# Nanobody variants against a RelE/StbE family toxin

The target is a bacterial RelE/StbE family addiction module toxin.

Target sequence: MGWNKDTDFKVIFTEKAEKQAQQILDYIAYELENMQAALSVEQDMKDTAARLSYMAGSLKLCDDADLRALGYRTIHFRRHRYFMLYEVIDDCAYVLGIYHALQDYENILR

Starting nanobody, numbered sequentially along the chain: EVQLVESGGGVVQPGGSLRLSCAASGFSISPYRLYWYRQAAGIERELIASIGRYGLTDYVDSVKGRFTISRDNSENTMYLQMNSLRAEDTGLYYCAATKLLFFFDEGDPDYWGQGTLVTVSS

Computed backbone of the complex, before any changes:
């Protein structure tokens, strides 16, 4: 395995974001009984985190005024309708949550 | 008692194959990311393969294409199929498990097996 250390940002998942990732994957795998979709979404999470490690500073701030004022940004999955909400502090991108694109996440965060 | 127990090690000629097993008891492997490590004499233990809760695999370059990690949650067991074995593959092989989702976290596993010896020699 080649370990790639040449990234612009260290990606850190908060405890909340890790729990959300587990909940999403468990729901798909066990409630929807679809292990292949769960595997596909898990791969997309890994790929999205990898993209974030290079792109965190270049993605736009949230459209919502309150979230924008906090410095929050989003990065969308390429294959599935999810996104990560994150913020950049120094050289770190902190993933604050993972949401489905149809969720009203601005109201959930309030 | 929580245990991970490796088996299937042995002596094999270069170019040969072995299949290692890692059987868990006292807990379910289902929520765990599982790993194979190897340790050759006089060097640090190295991660060689991993498999996530839902089957996502990863390998170090030196074993890619020759080794295949797999899991069978209904048998509470993980496997390592090792093909095209080389002298450099000789070592003590350990399985390990952790519960956290690790995109970039390389922290120490929660559980370790005791190891099974693989010797590749003519």

All structures and binding changes described here are computational predictions, not laboratory measurements.

## Round 1: R33L and F103Y

With R33L and F103Y, the predicted affinity of the binder for the target falls. The mutations remove a positive charge from CDR1 and add a hydroxyl to a CDR3 ring. Neither the start nor the variant is placed reliably on the target, so contacts cannot explain the decline.

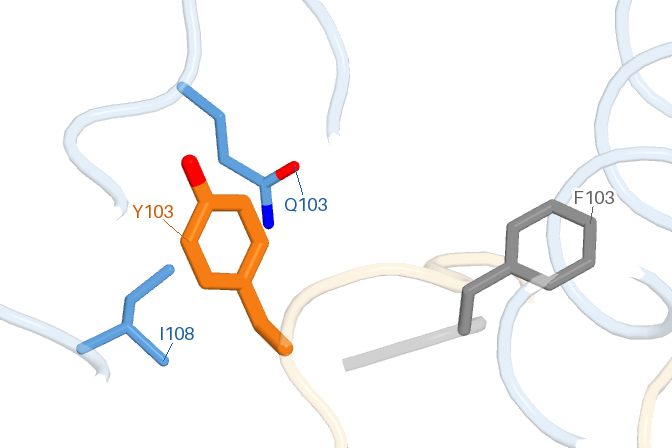
F103Y near target Q103 and I108, with the old binder laid onto the new pose, the old side chain gray, the new one orange and target residues blue. Throughout, dashed lines are the polar contacts of just the one model drawn; only those that persist from model to model count as bonds in the text.

## Round 2: F103L and E106S

As a variant of the running best, still the starting design, F103L with E106S is a weaker predicted binder. CDR3 gives up an aromatic ring and a negative charge, but the binding geometry remains uncertain and neither loss can be singled out.

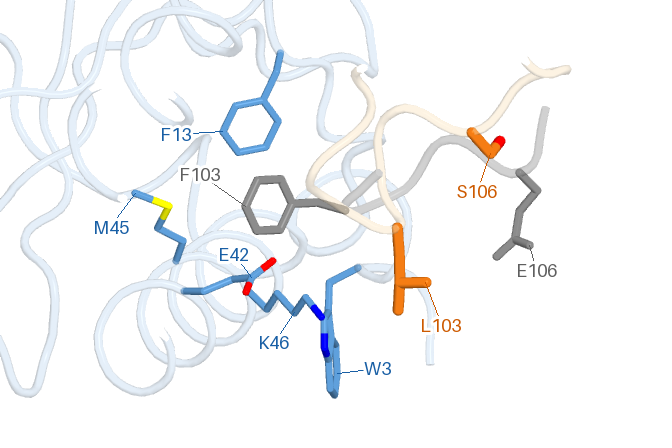
F103L and E106S with target W3, F13, E42, M45 and K46.

## Round 3: G55M and K99L

In predicted binding, the variant with G55M and K99L is impaired. Hydrophobic side chains replace a flexible CDR2 glycine and a charged CDR3 lysine, without yielding an interface reliable enough to interpret.

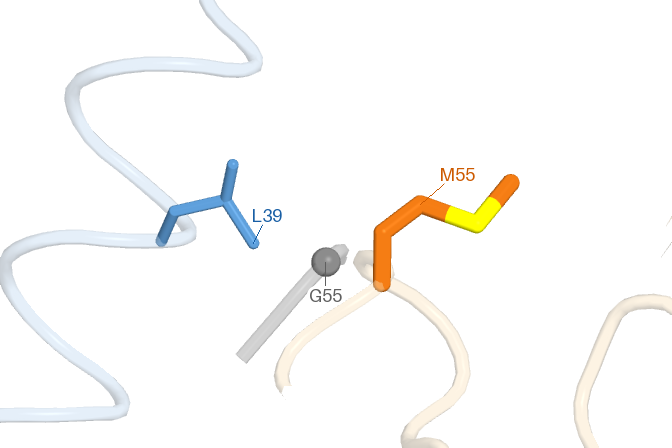
G55M with target L39.

## Round 4: S30F

Were the binder to take on S30F, the expected result would be little change in binding. A large ring replaces a small polar group in CDR1, and the binder's placement stays unresolved.

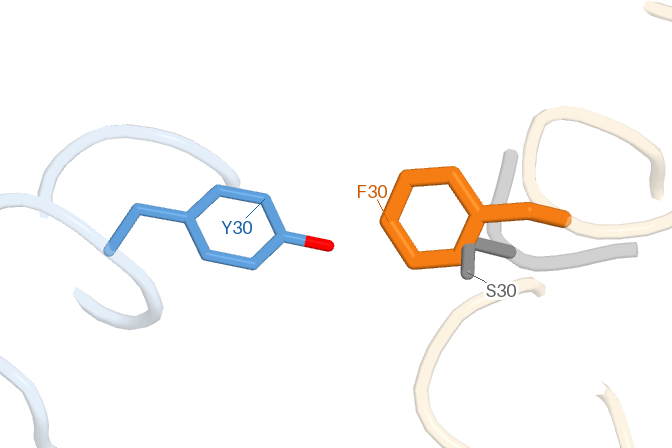
Binder S30F with target Y30.

## Round 5: S30R and F103L

With S30R and F103L, the computed affinity stays about where it was. Adding a charge to CDR1 while removing a ring from CDR3 gives no dependable contacts, and the start remains the running best.

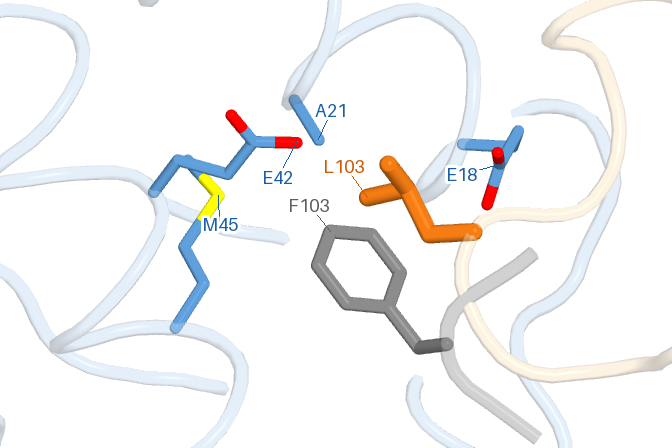
F103L near target E18, A21, E42 and M45, with the old binder laid onto the new pose.

## Round 6: R33F

As a variant of the running best, R33F is predicted to be a far stronger binder. The complex now has a defined geometry, in which F33 of CDR1 rests against target Q22. A flat, neutral ring plausibly suits this glutamine better than a flexible, charged arginine does. Leucine here brings no gain in round 1, which may point to a need for the ring, although F103Y clouds that comparison. R33F is carried forward.

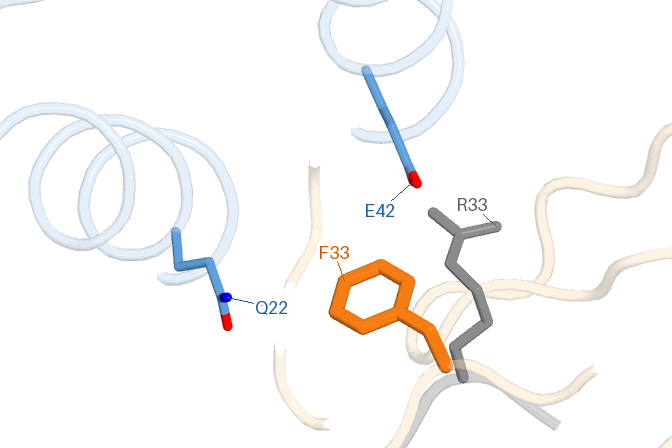
R33F with target Q22 and E42.

## Round 7: R53K and D58E

Binding-wise, the variant with R53K and D58E is modelled as severely impaired. In CDR2, K53 keeps the salt bridge to target D26 but loses the arginine's hydrogen bond to target Q22. Binder D58 lies against target M1, whereas the longer E58 only grazes target Q43 and K46. Binder F33, F102 and F104 also lose their respective contacts with target Q22, W3 and N4, so preserving charge does not ensure that the fit survives.

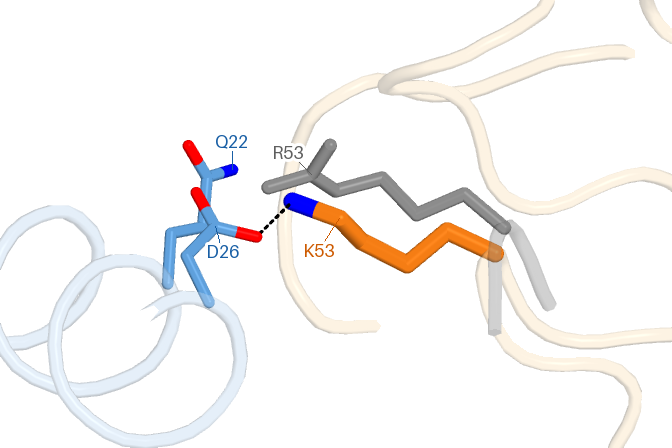
R53K with target Q22 and D26.

## Round 8: Y59T and K99Y

Were the binder to take on Y59T and K99Y, the result would be a large loss of predicted binding. In the running best, Y59 of CDR2 brushes target M1, and K99 of CDR3 makes a backbone hydrogen bond to target Q22. Tyrosine could in principle keep that bond, but the variant cannot be placed with confidence, leaving the cause open.

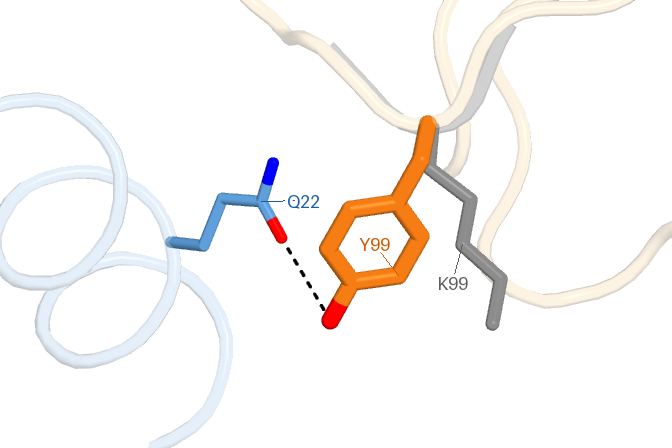
K99Y with target Q22.

## Round 9: G52S

With G52S, the modelled affinity falls. The CDR2 serine turns a marginal contact with target E42 into a hydrogen bond, and binder Y54 and L56 gain contacts with target E42 and K46, respectively. However, binder F33 and R53 lose their interactions with target Q22, and Y54 no longer rests on target D26. The new bond appears not to repay this rearrangement, and the running best still carries R33F alone.

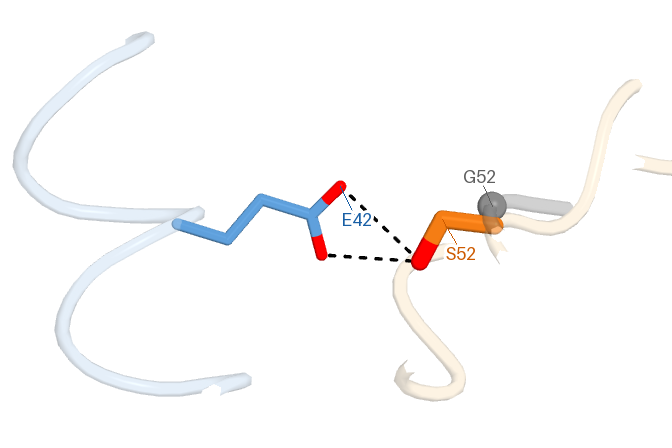
G52S with target E42.

## Round 10: Y59L and F102M

As a variant of the running best, Y59L with F102M is a far weaker predicted binder. Binder Y59 has only a glancing contact with target M1, but F102 in CDR3 nestles among target W3, F13, A21, M45 and I98 and makes a backbone hydrogen bond to target E18. The variant has no reliable placement. Flexible methionine may fill this hydrophobic patch less well than a ring, though Y59L could contribute.

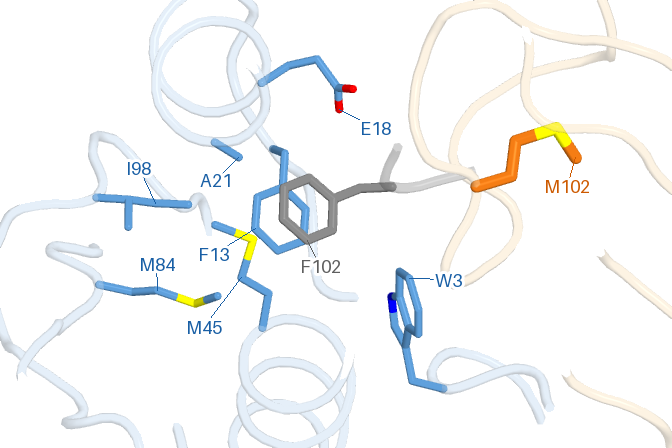
F102M near target W3, F13, E18, A21, M45 and I98, with the variant laid onto the earlier design's pose.

## Round 11: G52S and F103P

In predicted binding, the variant with G52S and F103P is improved. Binder S52 again hydrogen-bonds to target E42, and P103 lightly touches target W3, where F103 had no stable partner. Framework L47 gains contact with target W3. Binder F102 trades target W3 and A21 for K46, while binder L101 loses target L25.

Because G52S alone is unfavorable, proline makes the difference in this background, perhaps by restricting CDR3 to a shape compatible with the serine's bond. Both mutations join R33F in the running best.

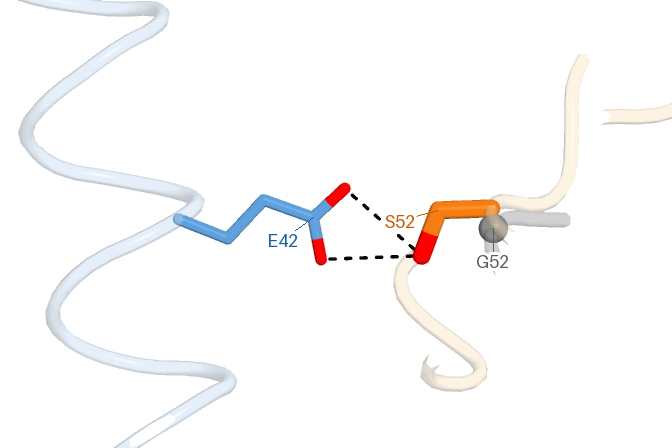
G52S beside target E42.

## Round 12: R53K

Were the binder to take on R53K, essentially no change in binding would be expected. Lysine here preserves both the hydrogen bond to target Q22 and the salt bridge to target D26. This casts suspicion on D58E in round 7, although the backgrounds differ. The running best keeps R53.

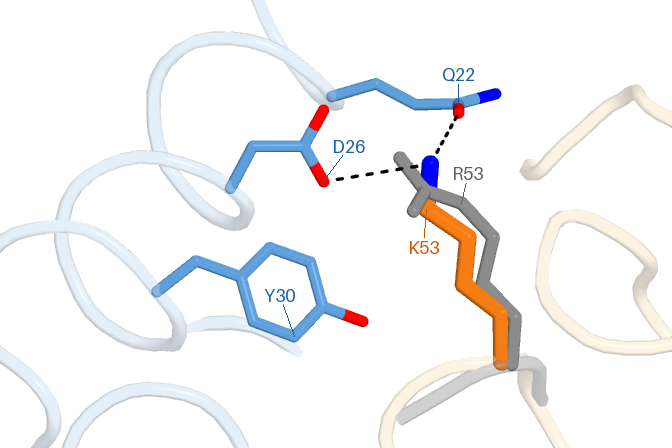
R53K with target Q22, D26 and Y30.

## Round 13: F102V and P103F

With F102V and P103F, the computed affinity falls sharply. Binder F102 contacts target F13, M45 and K46, whereas the shorter valine finds no lasting partner. The binder shifts, with F103 now against target M45 and K46. Binder F33 loses target Q22, and binder L101 exchanges its interactions with target E18 and E42 for contact with A21. A ring one position along is apparently no substitute.

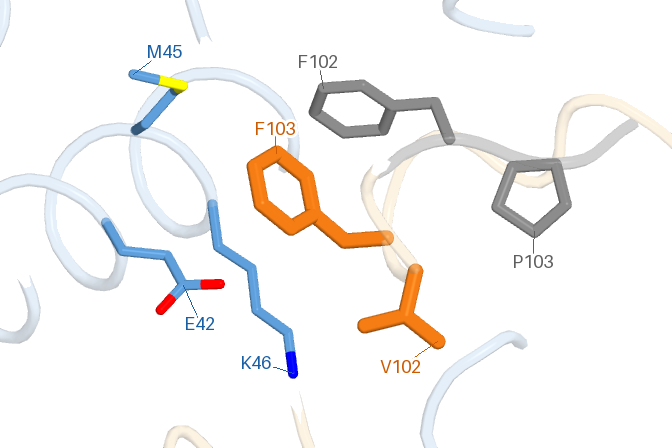
F102V and P103F near target E42, M45 and K46, with the old binder laid onto the new pose.

## Round 14: F33Y and F104G

As a variant of the running best, F33Y with F104G is modelled as a much weaker binder. Binder Y33 only skims target Q22 and E42, and glycine removes the packing of binder F104 against target K10 and I12. The hydrogen bonds from binder R53 and Y54 to target Q22 also disappear. The added hydroxyl, the missing ring or a looser CDR3 could each be responsible.

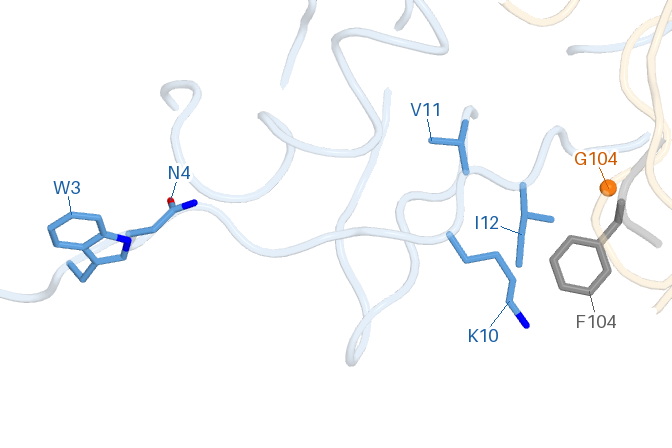
F104G with target W3, N4, K10, V11 and I12.

## Round 15: L100P and F102R

Binding-wise, the variant with L100P and F102R is predicted to be heavily impaired. In the running best, L100 lies against target E18, to which the binder's F102 backbone also bonds. The variant loses any well-defined placement. Proline may distort this stretch of CDR3, and arginine probably suits the nonpolar target F13 and M45 poorly, but the effects cannot be separated.

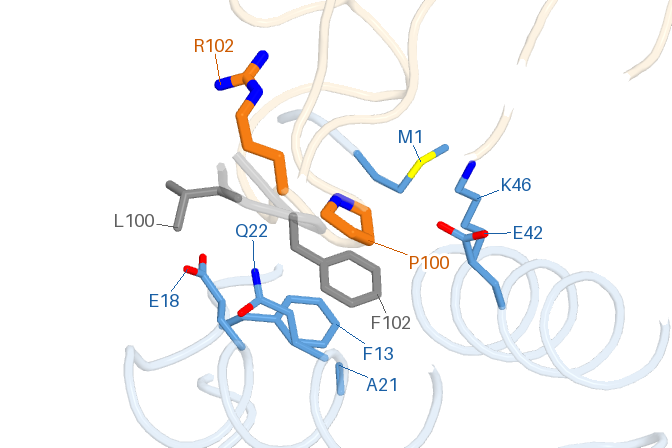
L100P and F102R with target residues including F13, E18, A21, Q22 and K46.

## Round 16: F33S and F102R

Were the binder to take on F33S and F102R, the predicted result would be a large loss of binding. Binder S33 loses the ring's contact with target Q22. Binder R102 leaves target F13, M45 and K46 for a salt bridge with target E18, while binder P103 moves against target F13 and K46. Hydrogen bonds from binder R53, Y54 and L101 are lost too, and the new charge pair seems insufficient compensation.

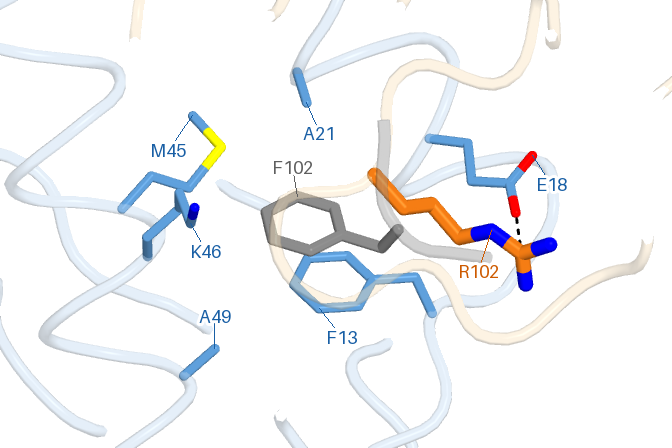
F102R with target F13, E18, A21, M45, K46 and A49.

## Round 17: F104R and P109F

With F104R and P109F, the predicted affinity rises. Binder R104 stays against target I12, presumably through its aliphatic stem, but gives up the phenylalanine's contact with target K10. Position 109, also in CDR3, has no persistent target contact before or after. The contacts do not explain the gain or assign it to either mutation, and both are carried forward.

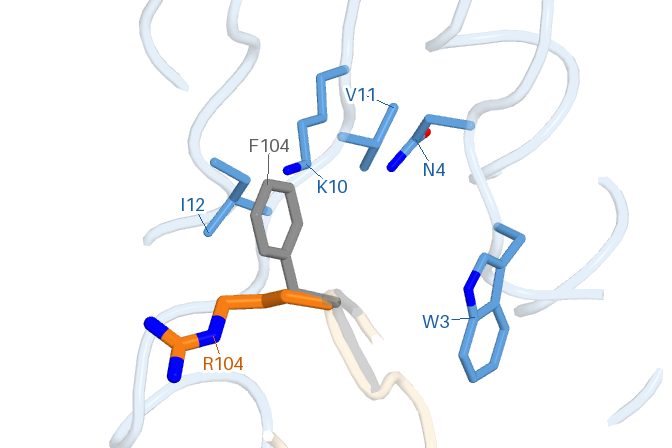
F104R with target W3, N4, K10, V11 and I12.

## R33F, G52S, F103P, F104R and P109F together

The best design overall is that of round 17, which has a confidently modelled interface and far stronger predicted binding than the start.

Its sequence is: EVQLVESGGGVVQPGGSLRLSCAASGFSISPYFLYWYRQAAGIERELIASISRYGLTDYVDSVKGRFTISRDNSENTMYLQMNSLRAEDTGLYYCAATKLLFPRDEGDFDYWGQGTLVTVSS

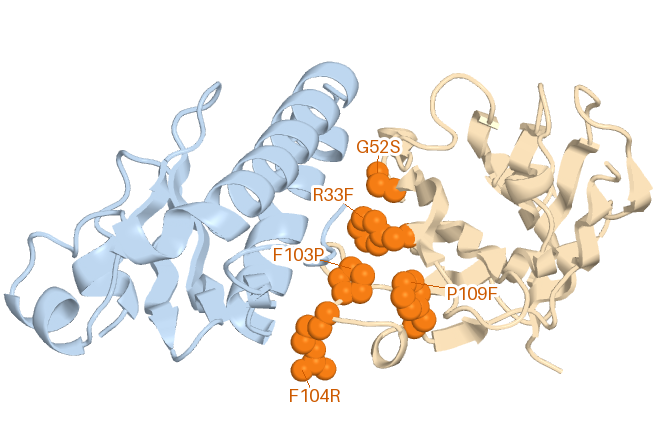
The final complex, with the target pale blue, the binder pale orange and the side chains that differ from the start as orange spheres.

Against this target, the predictions favor phenylalanine at binder position 33, against target Q22, and at position 102, against target F13, M45 and K46. The evidence for F33 includes a single mutation, whereas F102 is only ever changed in pairs. Binder L100 and L101 add nonpolar packing, and backbone hydrogen bonds from binder K99, L101 and F102 tie CDR3 to target Q22 and E18.

In CDR2, the favored design places a positive residue at 53, opposite target D26, where lysine serves about as well as arginine. Binder Y54 hydrogen-bonds to target Q22 and D26 while lying on target L25, A29 and Y30. Binder L56 covers target E42, Q43 and K46, and binder D58 bonds to the backbone of target M1. Serine at 52 reaches target E42, but is favored only alongside proline at 103. At binder position 104, phenylalanine or arginine can maintain contact with target I12.

The predictions argue against small or charged replacements for the rings at 33 and 102, and against gaining a polar bond at the expense of the contacts around target Q22.